The binder covers a mostly helical surface of IcaR, a bacterial transcriptional regulator, where aromatic and aliphatic side chains lie among polar and charged ones. It is a nanobody, numbered sequentially along its chain rather than by an antibody scheme. All structures here are computed, and each outcome reflects a prediction about the interface, not a measured affinity.

Target sequence: MPRGKKAEVRKREIVEQFYQVIVEDGLERASLARIAERLSVSPSLLIHHFKNKDELILQLMDYILGKYAESFSAMIDAIQGSRQRISSILDLIFSREWTKTIDDRVYITCLHLGQQNNKAKRRLQGMYRIYIDMLEKEFEQYADDNPELEIEPEKLVRLIISVQEGLDIFKDLFPDDRNFQDLGSYVKPLILNILKT

Starting binder: QVQLVESGGGLVQAGDSLRLSCAASGRYDNVFLMGWFRQAPGKERERVASILTFNGNIDYADSVKGRFTISRDNAKRTLYLQMNTLKPEDTAVYYCAAVEPMNGYYWGQGTQVTVSS

Folding the sequences together gives this model.
Amino acid sequence: MPRGKKAEVRKREIVEQFYQVIVEDGLERASLARIAERLSVSPSLLIHHFKNKDELILQLMDYILGKYAESFSAMIDAIQGSRQRISSILDLIFSREWTKTIDDRVYITCLHLGQQNNKAKRRLQGMYRIYIDMLEKEFEQYADDNPELEIEPEKLVRLIISVQEGLDIFKDLFPDDRNFQDLGSYVKPLILNILKT
Amino acid sequence: QVQLVESGGGLVQAGDSLRLSCAASGRYDNVFLMGWFRQAPGKERERVASILTFNGNIDYADSVKGRFTISRDNAKRTLYLQMNTLKPEDTAVYYCAAVEPMNGYYWGQGTQVTVSS
Repeated sequence: MPRGKKAEVRKREIVEQFYQVIVEDGLERASLARIAERLSVSPSLLIHHFKNKDELILQLMDYILGKYAESFSAMIDAIQGSRQRISSILDLIFSREWTKTIDDRVYITCLHLGQQNNKAKRRLQGMYRIYIDMLEKEFEQYADDNPELEIEPEKLVRLIISVQEGLDIFKDLFPDDRNFQDLGSYVKPLILNILKT
Repeated sequence: QVQLVESGGGLVQAGDSLRLSCAASGRYDNVFLMGWFRQAPGKERERVASILTFNGNIDYADSVKGRFTISRDNAKRTLYLQMNTLKPEDTAVYYCAAVEPMNGYYWGQGTQVTVSS
């Protein structure tokens, strides 16, 4: 195995085990020592690939967003017609299946790290650029299929992402508030009305 | 992790019907797409039929429309593919697939369907 490919495989394995530890034990208990134990490797091997837990968290976010992009593409391939794709996108991104996959503290930690230094900030921006571009592509296709409508895909996508991210936080913060829990079903018709559908 | 096990394949004659089943086990809560794919010898794997779990949207490849029907029994955690009016061109290994946001595609081991003329 080429040297670069062996190291890349090892980094991915470490990130995958970090994800599993978070799922099982939560972020606070997901330490480099815990990951080293699961892989039967020394902690110094983990430090060789990742300088600290913060860098590992950023790598985990890259991994998560890459998986979401693959999964999003799978859904898009399974739907004919730009209107049906937009409607299904709105159903998906506000669904339980899409939003309840990882501890929100990973996401919040990444945002905090982005506030702390420009390297972390640019990495986070790059991750979200992928998500923005995927959504913009579909909304642009809808706009192209409906040229008589004055749709601003760029602004609409940023509105949708802002609402989705905010809603995920407030659903966890207010688990018994039905207005937060049901907000997704309120938002979808508003977005579809903007799209004149 | 979700695990998928297909069954129902076999050797049949052109014009016959078969029903494929796919039993899902493990964590299933985040699966948002399930489907059937197939791969004939020397060809790329292709999507045959799919269903979105969150809104029920169903899609078929053009080559199977009107002949194949996908369905799901949530209580049994089972995906079905009813294949009617089978043709030799339908000969392939058929794979069950499930998609989750974090893990992408999960695949079963596949079940062989052979349609003789």

Initially, the binder's CDR1 loop meets the target around L92 and W98, CDR2 around M75 and D91, and CDR3 around Y68 and S71. Each variant is made from, and compared with, the best design so far, called the baseline. Mutations always refer to the binder.

## Variant 1

Problem: Does F54Y gain or lose predicted affinity?

Solution: It loses affinity. In CDR2, F54 lies against target M75, S88, D91 and L92. Tyrosine hydrogen-bonds to the S88 backbone but leaves M75, while binder L52 loses target M75 and I79. The hydroxyl probably costs more in nonpolar packing than it returns.

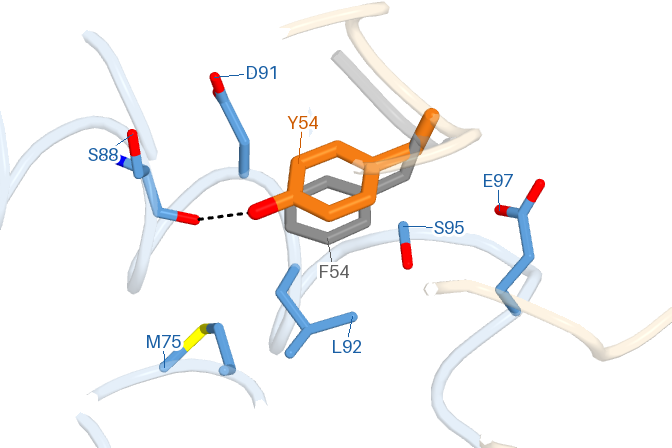
F54Y near target M75, S88, D91 and L92, with the old side chain gray, the new one orange and target residues blue. Throughout, dashed lines are the polar contacts of just the one model drawn; the description keeps to bonds found in a majority of the models.

## Variant 2

Problem: With D59P, would modelled binding get stronger?

Solution: No, it would stay about the same, so the baseline stands. Aspartate and proline both rest against target A78, suggesting that this CDR2 contact needs no charge.

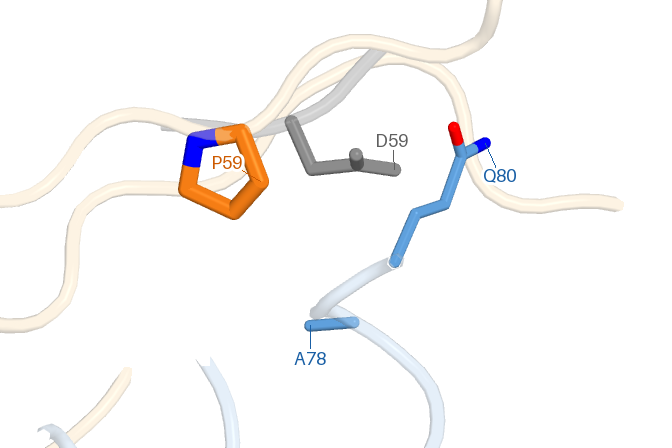
D59P beside target A78 and Q80.

## Variant 3

Problem: Is the F54L, E100D variant predicted to be a poorer binder?

Solution: Yes, far poorer. The pair removes the aromatic ring at 54 and shortens CDR3 residue 100, whose backbone bonds to target S71 in the baseline. No reliable pose emerges, so neither mutation can be singled out.

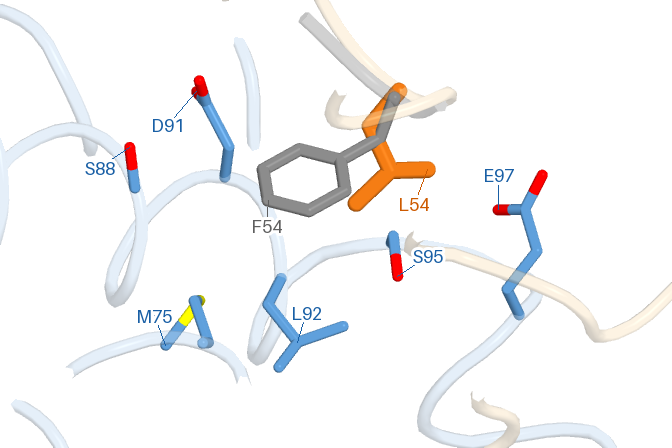
F54L near target M75, S88, D91 and L92.

## Variant 4

Problem: Does F32N raise or lower predicted affinity?

Solution: It lowers it greatly. In CDR1, F32 spans target S71, L92, E97 and W98, whereas asparagine reaches only M75. A small amide apparently cannot replace a broad ring beside leucine and tryptophan.

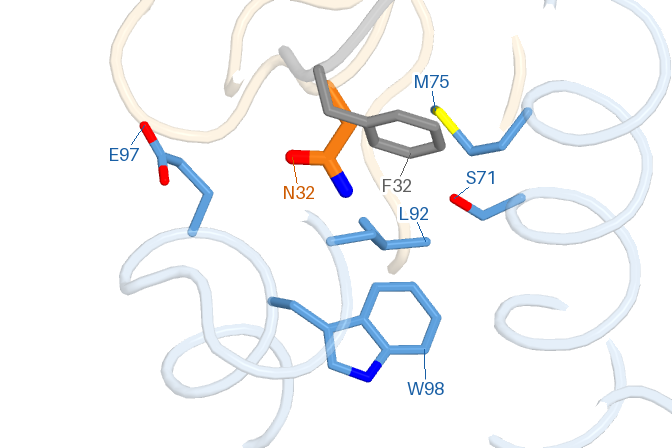
F32N with target S71, M75, L92, E97 and W98.

## Variant 5

Problem: Would T53G strengthen modelled binding?

Solution: No, it would weaken it sharply. T53 only grazes target E97, and glycine makes no lasting contact. So small a change explains little, though glycine may loosen CDR2 next to F54.

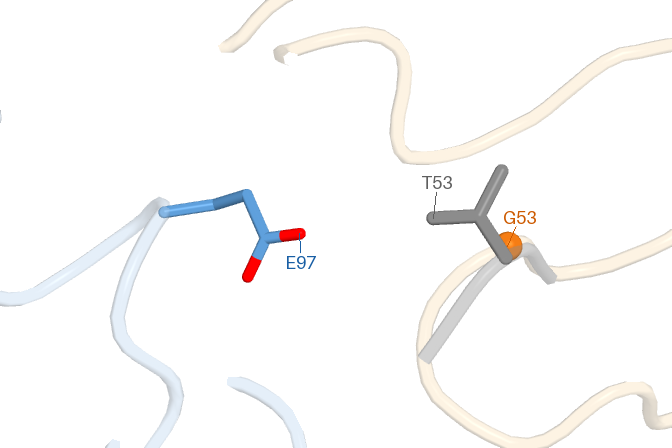
T53G near target E97.

## Variant 6

Problem: Is the S50R, F54Y variant a poorer binder in the prediction?

Solution: Yes, much poorer. CDR2 residue 50 trades a faint touch on target A78 for a salt bridge with D77, while binder R47 loses its bond to the D77 backbone. Y54 again leaves target M75. The drop exceeds that for F54Y alone, so arginine seems to add harm despite its charge pairing.

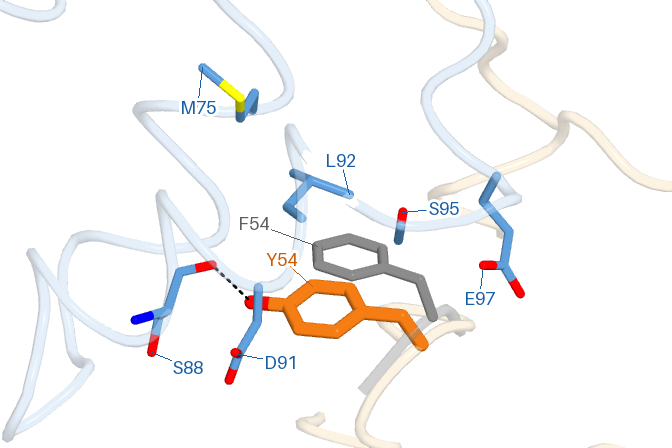
F54Y, one of the two mutations, near target M75, S88, D91 and L92.

## Variant 7

Problem: Does the L33S, D59S pair gain or lose computed affinity?

Solution: It loses heavily. In the baseline, CDR1 residue L33 skims target A74, M75 and A78, and D59 meets A78. With two serines, the model finds no dependable placement, leaving the cause unresolved.

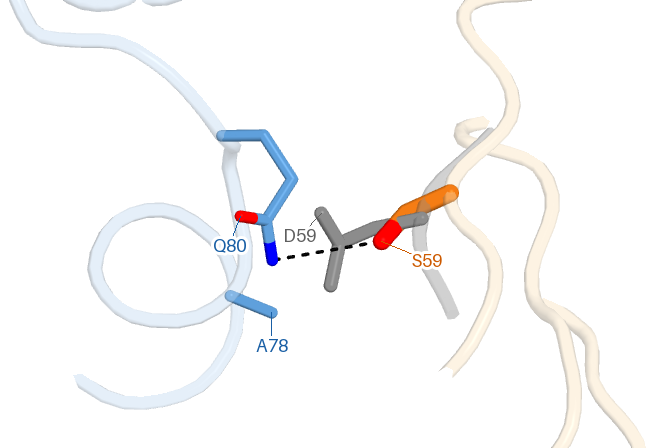
D59S beside target A78 and Q80.

## Variant 8

Problem: With F54M and M102R, would predicted binding get stronger?

Solution: No, it would weaken. M54 retains only a light touch on target D91. In CDR3, M102 lies among target Y19, Y63, I64, K67 and Y68, while arginine keeps just Y19 and Y68, hydrogen-bonding to Y19. Both sites lose packing, so either could be responsible.

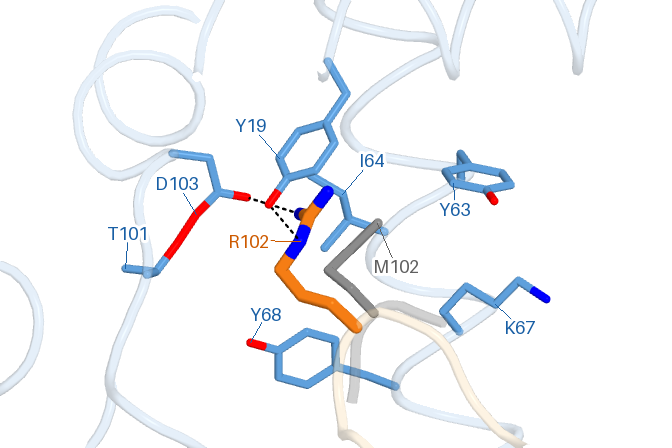
M102R with target Y19, Y63, I64, K67 and Y68.

## Variant 9

Problem: Is the N55H, N57Y variant expected to bind more poorly?

Solution: Yes, more poorly. In CDR2, N55 hydrogen-bonds to target S88 and D91, but histidine keeps only the S88 bond. Residue 57 goes from brushing target I79 to lying against I79 and Q84 and bonding to the Q80 backbone. Binder F54 also loses target M75. The losses may outweigh the added contact, though neither mutation is isolated.

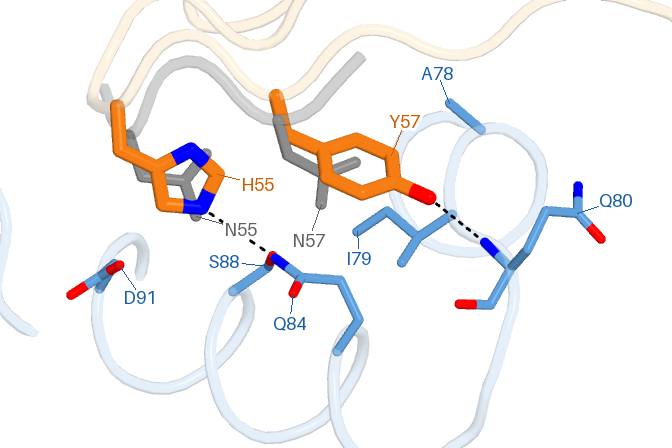
N55H and N57Y with target I79, Q80, Q84, S88 and D91.

## Variant 10

Problem: Does the L33I, G104S pair raise or lower predicted affinity?

Solution: It lowers it severely. L33 sits lightly by target A74, M75 and A78, and G104 in CDR3 by target K67, E70 and S71. Branching or added bulk might disturb these loops, but without a trustworthy pose, contacts cannot settle it.

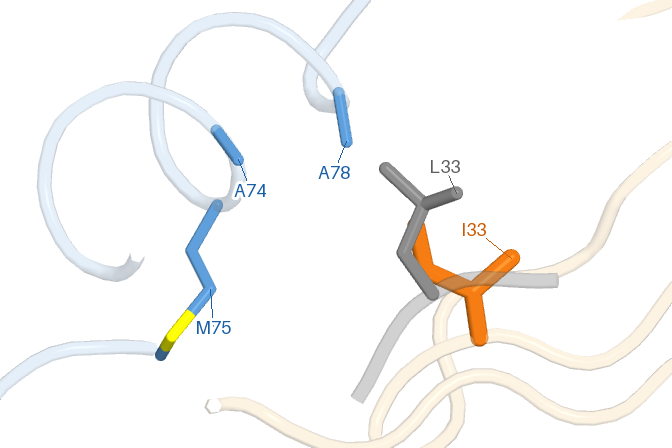
L33I beside target A74, M75 and A78.

## Variant 11

Problem: Would N57S with Y105W strengthen modelled binding?

Solution: No, it would stay about level, and neither is kept. Residue 57 swaps a slight contact with target I79 for one with S88. In CDR3, tryptophan meets target A74 just as tyrosine does, so the larger ring appears to add little.

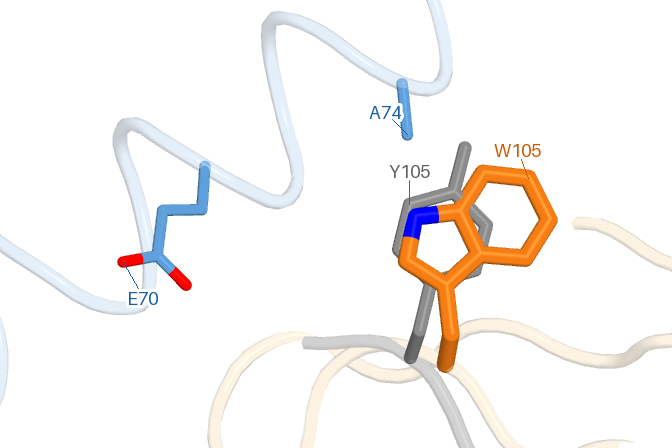
Y105W near target E70 and A74.

## Variant 12

Problem: Is the L33F, P101L variant predicted to be a poorer binder?

Solution: Yes, by a wide margin. F33 settles against target A78. In CDR3, leucine keeps proline's contacts with target S71 and W98 and adds E97, but loses both the packing and the backbone hydrogen bond with Y68. That loss may matter, as may the bulkier residue 33.

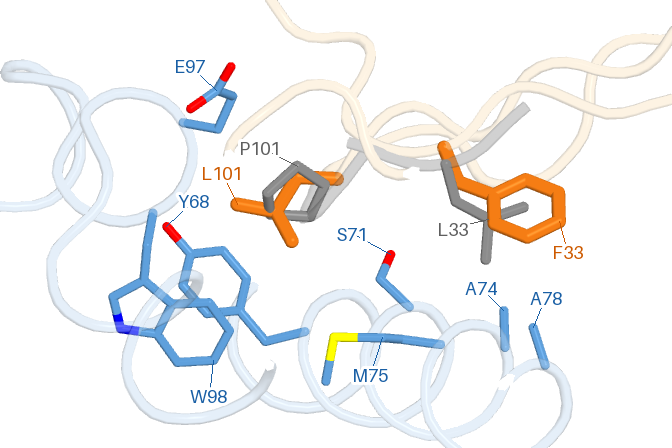
P101L and L33F with target Y68, S71, A78, E97 and W98.

## Variant 13

Problem: Does V31L gain or lose computed affinity?

Solution: It loses a great deal. Both side chains merely graze target E97. Framework residue R47 loses its bond to the target D77 backbone, but that also happens harmlessly in variant 11. The contacts leave this result unexplained.

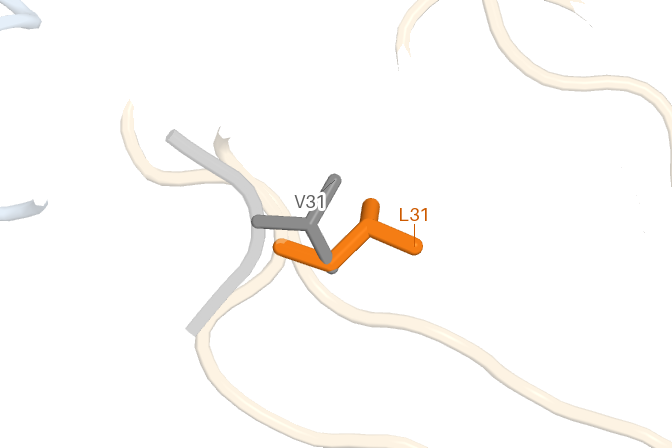
V31L, with no target residue close enough to draw.

## Variant 14

Problem: With N30S and M102I, would predicted binding get stronger?

Solution: Yes, it would, and both enter the baseline. CDR1 residue 30 stays at the margin, near target E97 and T101. I102 keeps target Y19, I64, K67 and Y68 while giving up Y63, and binder N103 gains a hydrogen bond to target Q20. A less flexible nonpolar side chain may suit this patch, but the credit belongs to the pair.

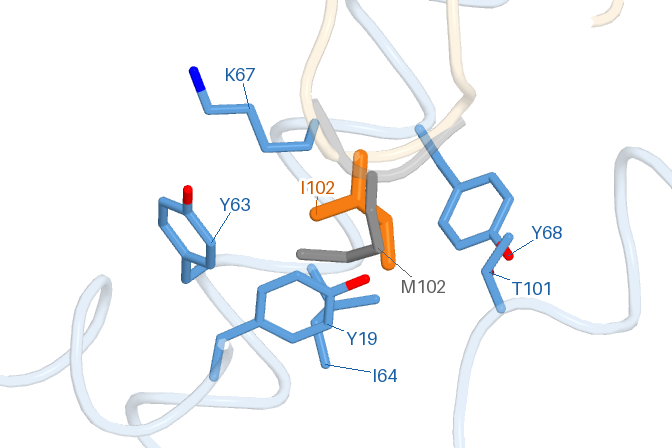
M102I with target Y19, Y63, I64, K67 and Y68.

## Variant 15

Problem: Is the D29L, V31P variant expected to bind more poorly?

Solution: Yes, far more poorly. Leucine loses aspartate's faint contacts with target R96 and E97, while residue 31 still skims E97. These changes say little, although a lost charge or a constraining proline could reshape CDR1.

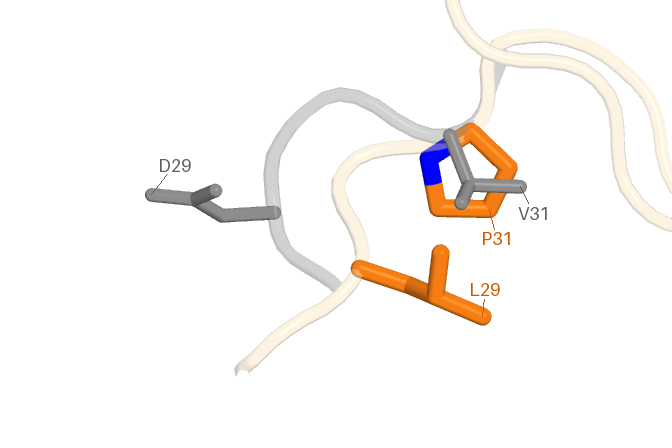
D29L and V31P, with the old binder laid onto the new pose and no target residue close enough to draw.

## Variant 16

Problem: Does the V31I, N57H pair raise or lower predicted affinity?

Solution: It raises it, and both are carried forward. Residue 31 still only brushes target E97. In this baseline N57 rests against target Q84; histidine keeps that contact, hydrogen-bonds to Q84 and reaches I79. A polar ring plausibly suits this mixed surface, though V31I may contribute. Unlike leucine, isoleucine retains valine's branching next to the backbone.

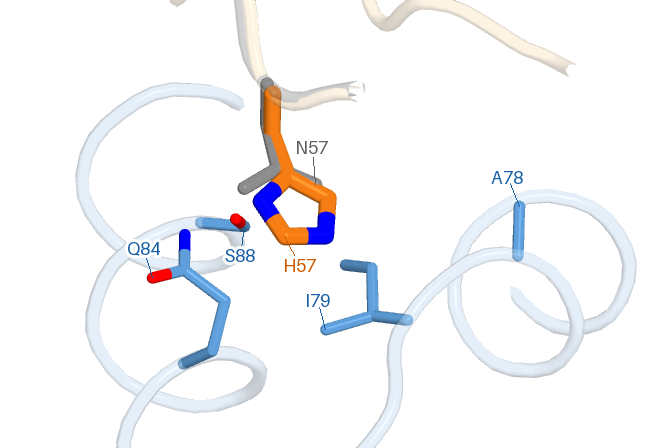
N57H with target A78, I79, Q84 and S88.

## Variant 17

Problem: Would V99L strengthen modelled binding?

Solution: Yes, it would, and it joins the baseline. By now V99 in CDR3 scarcely reaches target S71, whereas leucine lies against S71, A74 and M75. Binder F32 also gains target Y68 and E97. The longer side chain probably fills space along the helix, outweighing binder P101's lost contacts with target W98 and T101.

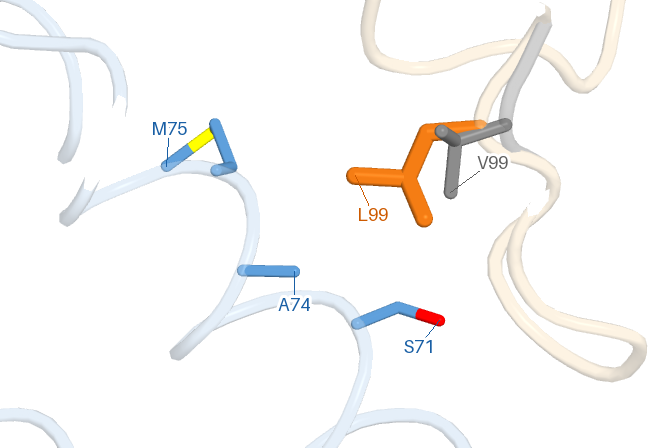
V99L against target S71, A74 and M75.

## Variant 18

Problem: Is the P101K variant predicted to be a poorer binder?

Solution: No, it is about equivalent, and proline stays. Lysine preserves the contacts with target Y68 and S71, reaches T101, and adds hydrogen bonds to Y68 and the E97 backbone. However, binder F32 loses target E97 and W98, so gains and losses may cancel.

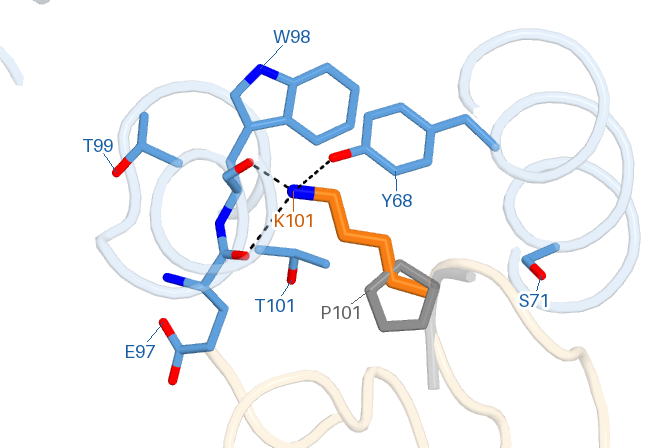
P101K with target Y68, S71, E97, W98 and T101.

## What the predictions favor

The best design is variant 17, which carries N30S, V31I, N57H, V99L and M102I. It is predicted to bind far better than the start, with a confidently modelled interface.

Final binder: QVQLVESGGGLVQAGDSLRLSCAASGRYDSIFLMGWFRQAPGKERERVASILTFNGHIDYADSVKGRFTISRDNAKRTLYLQMNTLKPEDTAVYYCAALEPINGYYWGQGTQVTVSS

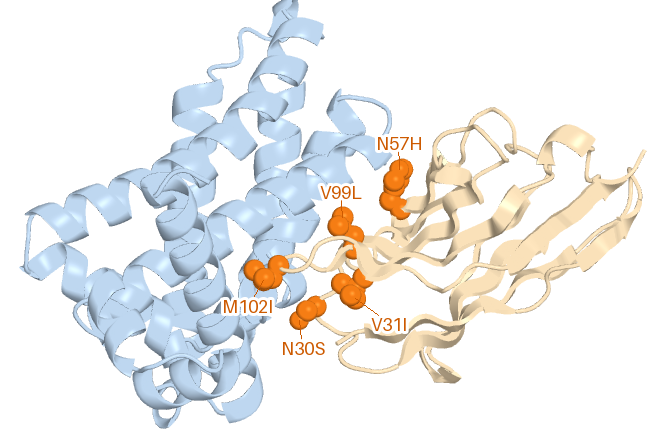
The final complex, with the target pale blue, the binder pale orange and side chains that differ from the start as orange spheres.

The predictions favor phenylalanine at binder positions 32 and 54, the first against target Y68, L92 and W98, the second against M75 and L92. In CDR3 they favor aliphatic packing, with L99 along target S71, A74 and M75, and I102 among Y19, I64, K67 and Y68. Between these, the backbone of binder residues 100 and 101 bonds to target S71, and position 101 accepts proline or lysine, both of which keep contact with target Y68.

At the polar edge, the favored design has N55 bonding to target S88 and D91, and H57 meeting I79 and Q84. The support for H57 and I102 comes only from paired mutations.

The predictions argue against trading nonpolar packing for a new hydrogen bond or salt bridge, and against F32N, F54Y, T53G and V31L in particular. Every pair that changes binder L33 also fares badly, so even residues with little target contact deserve caution.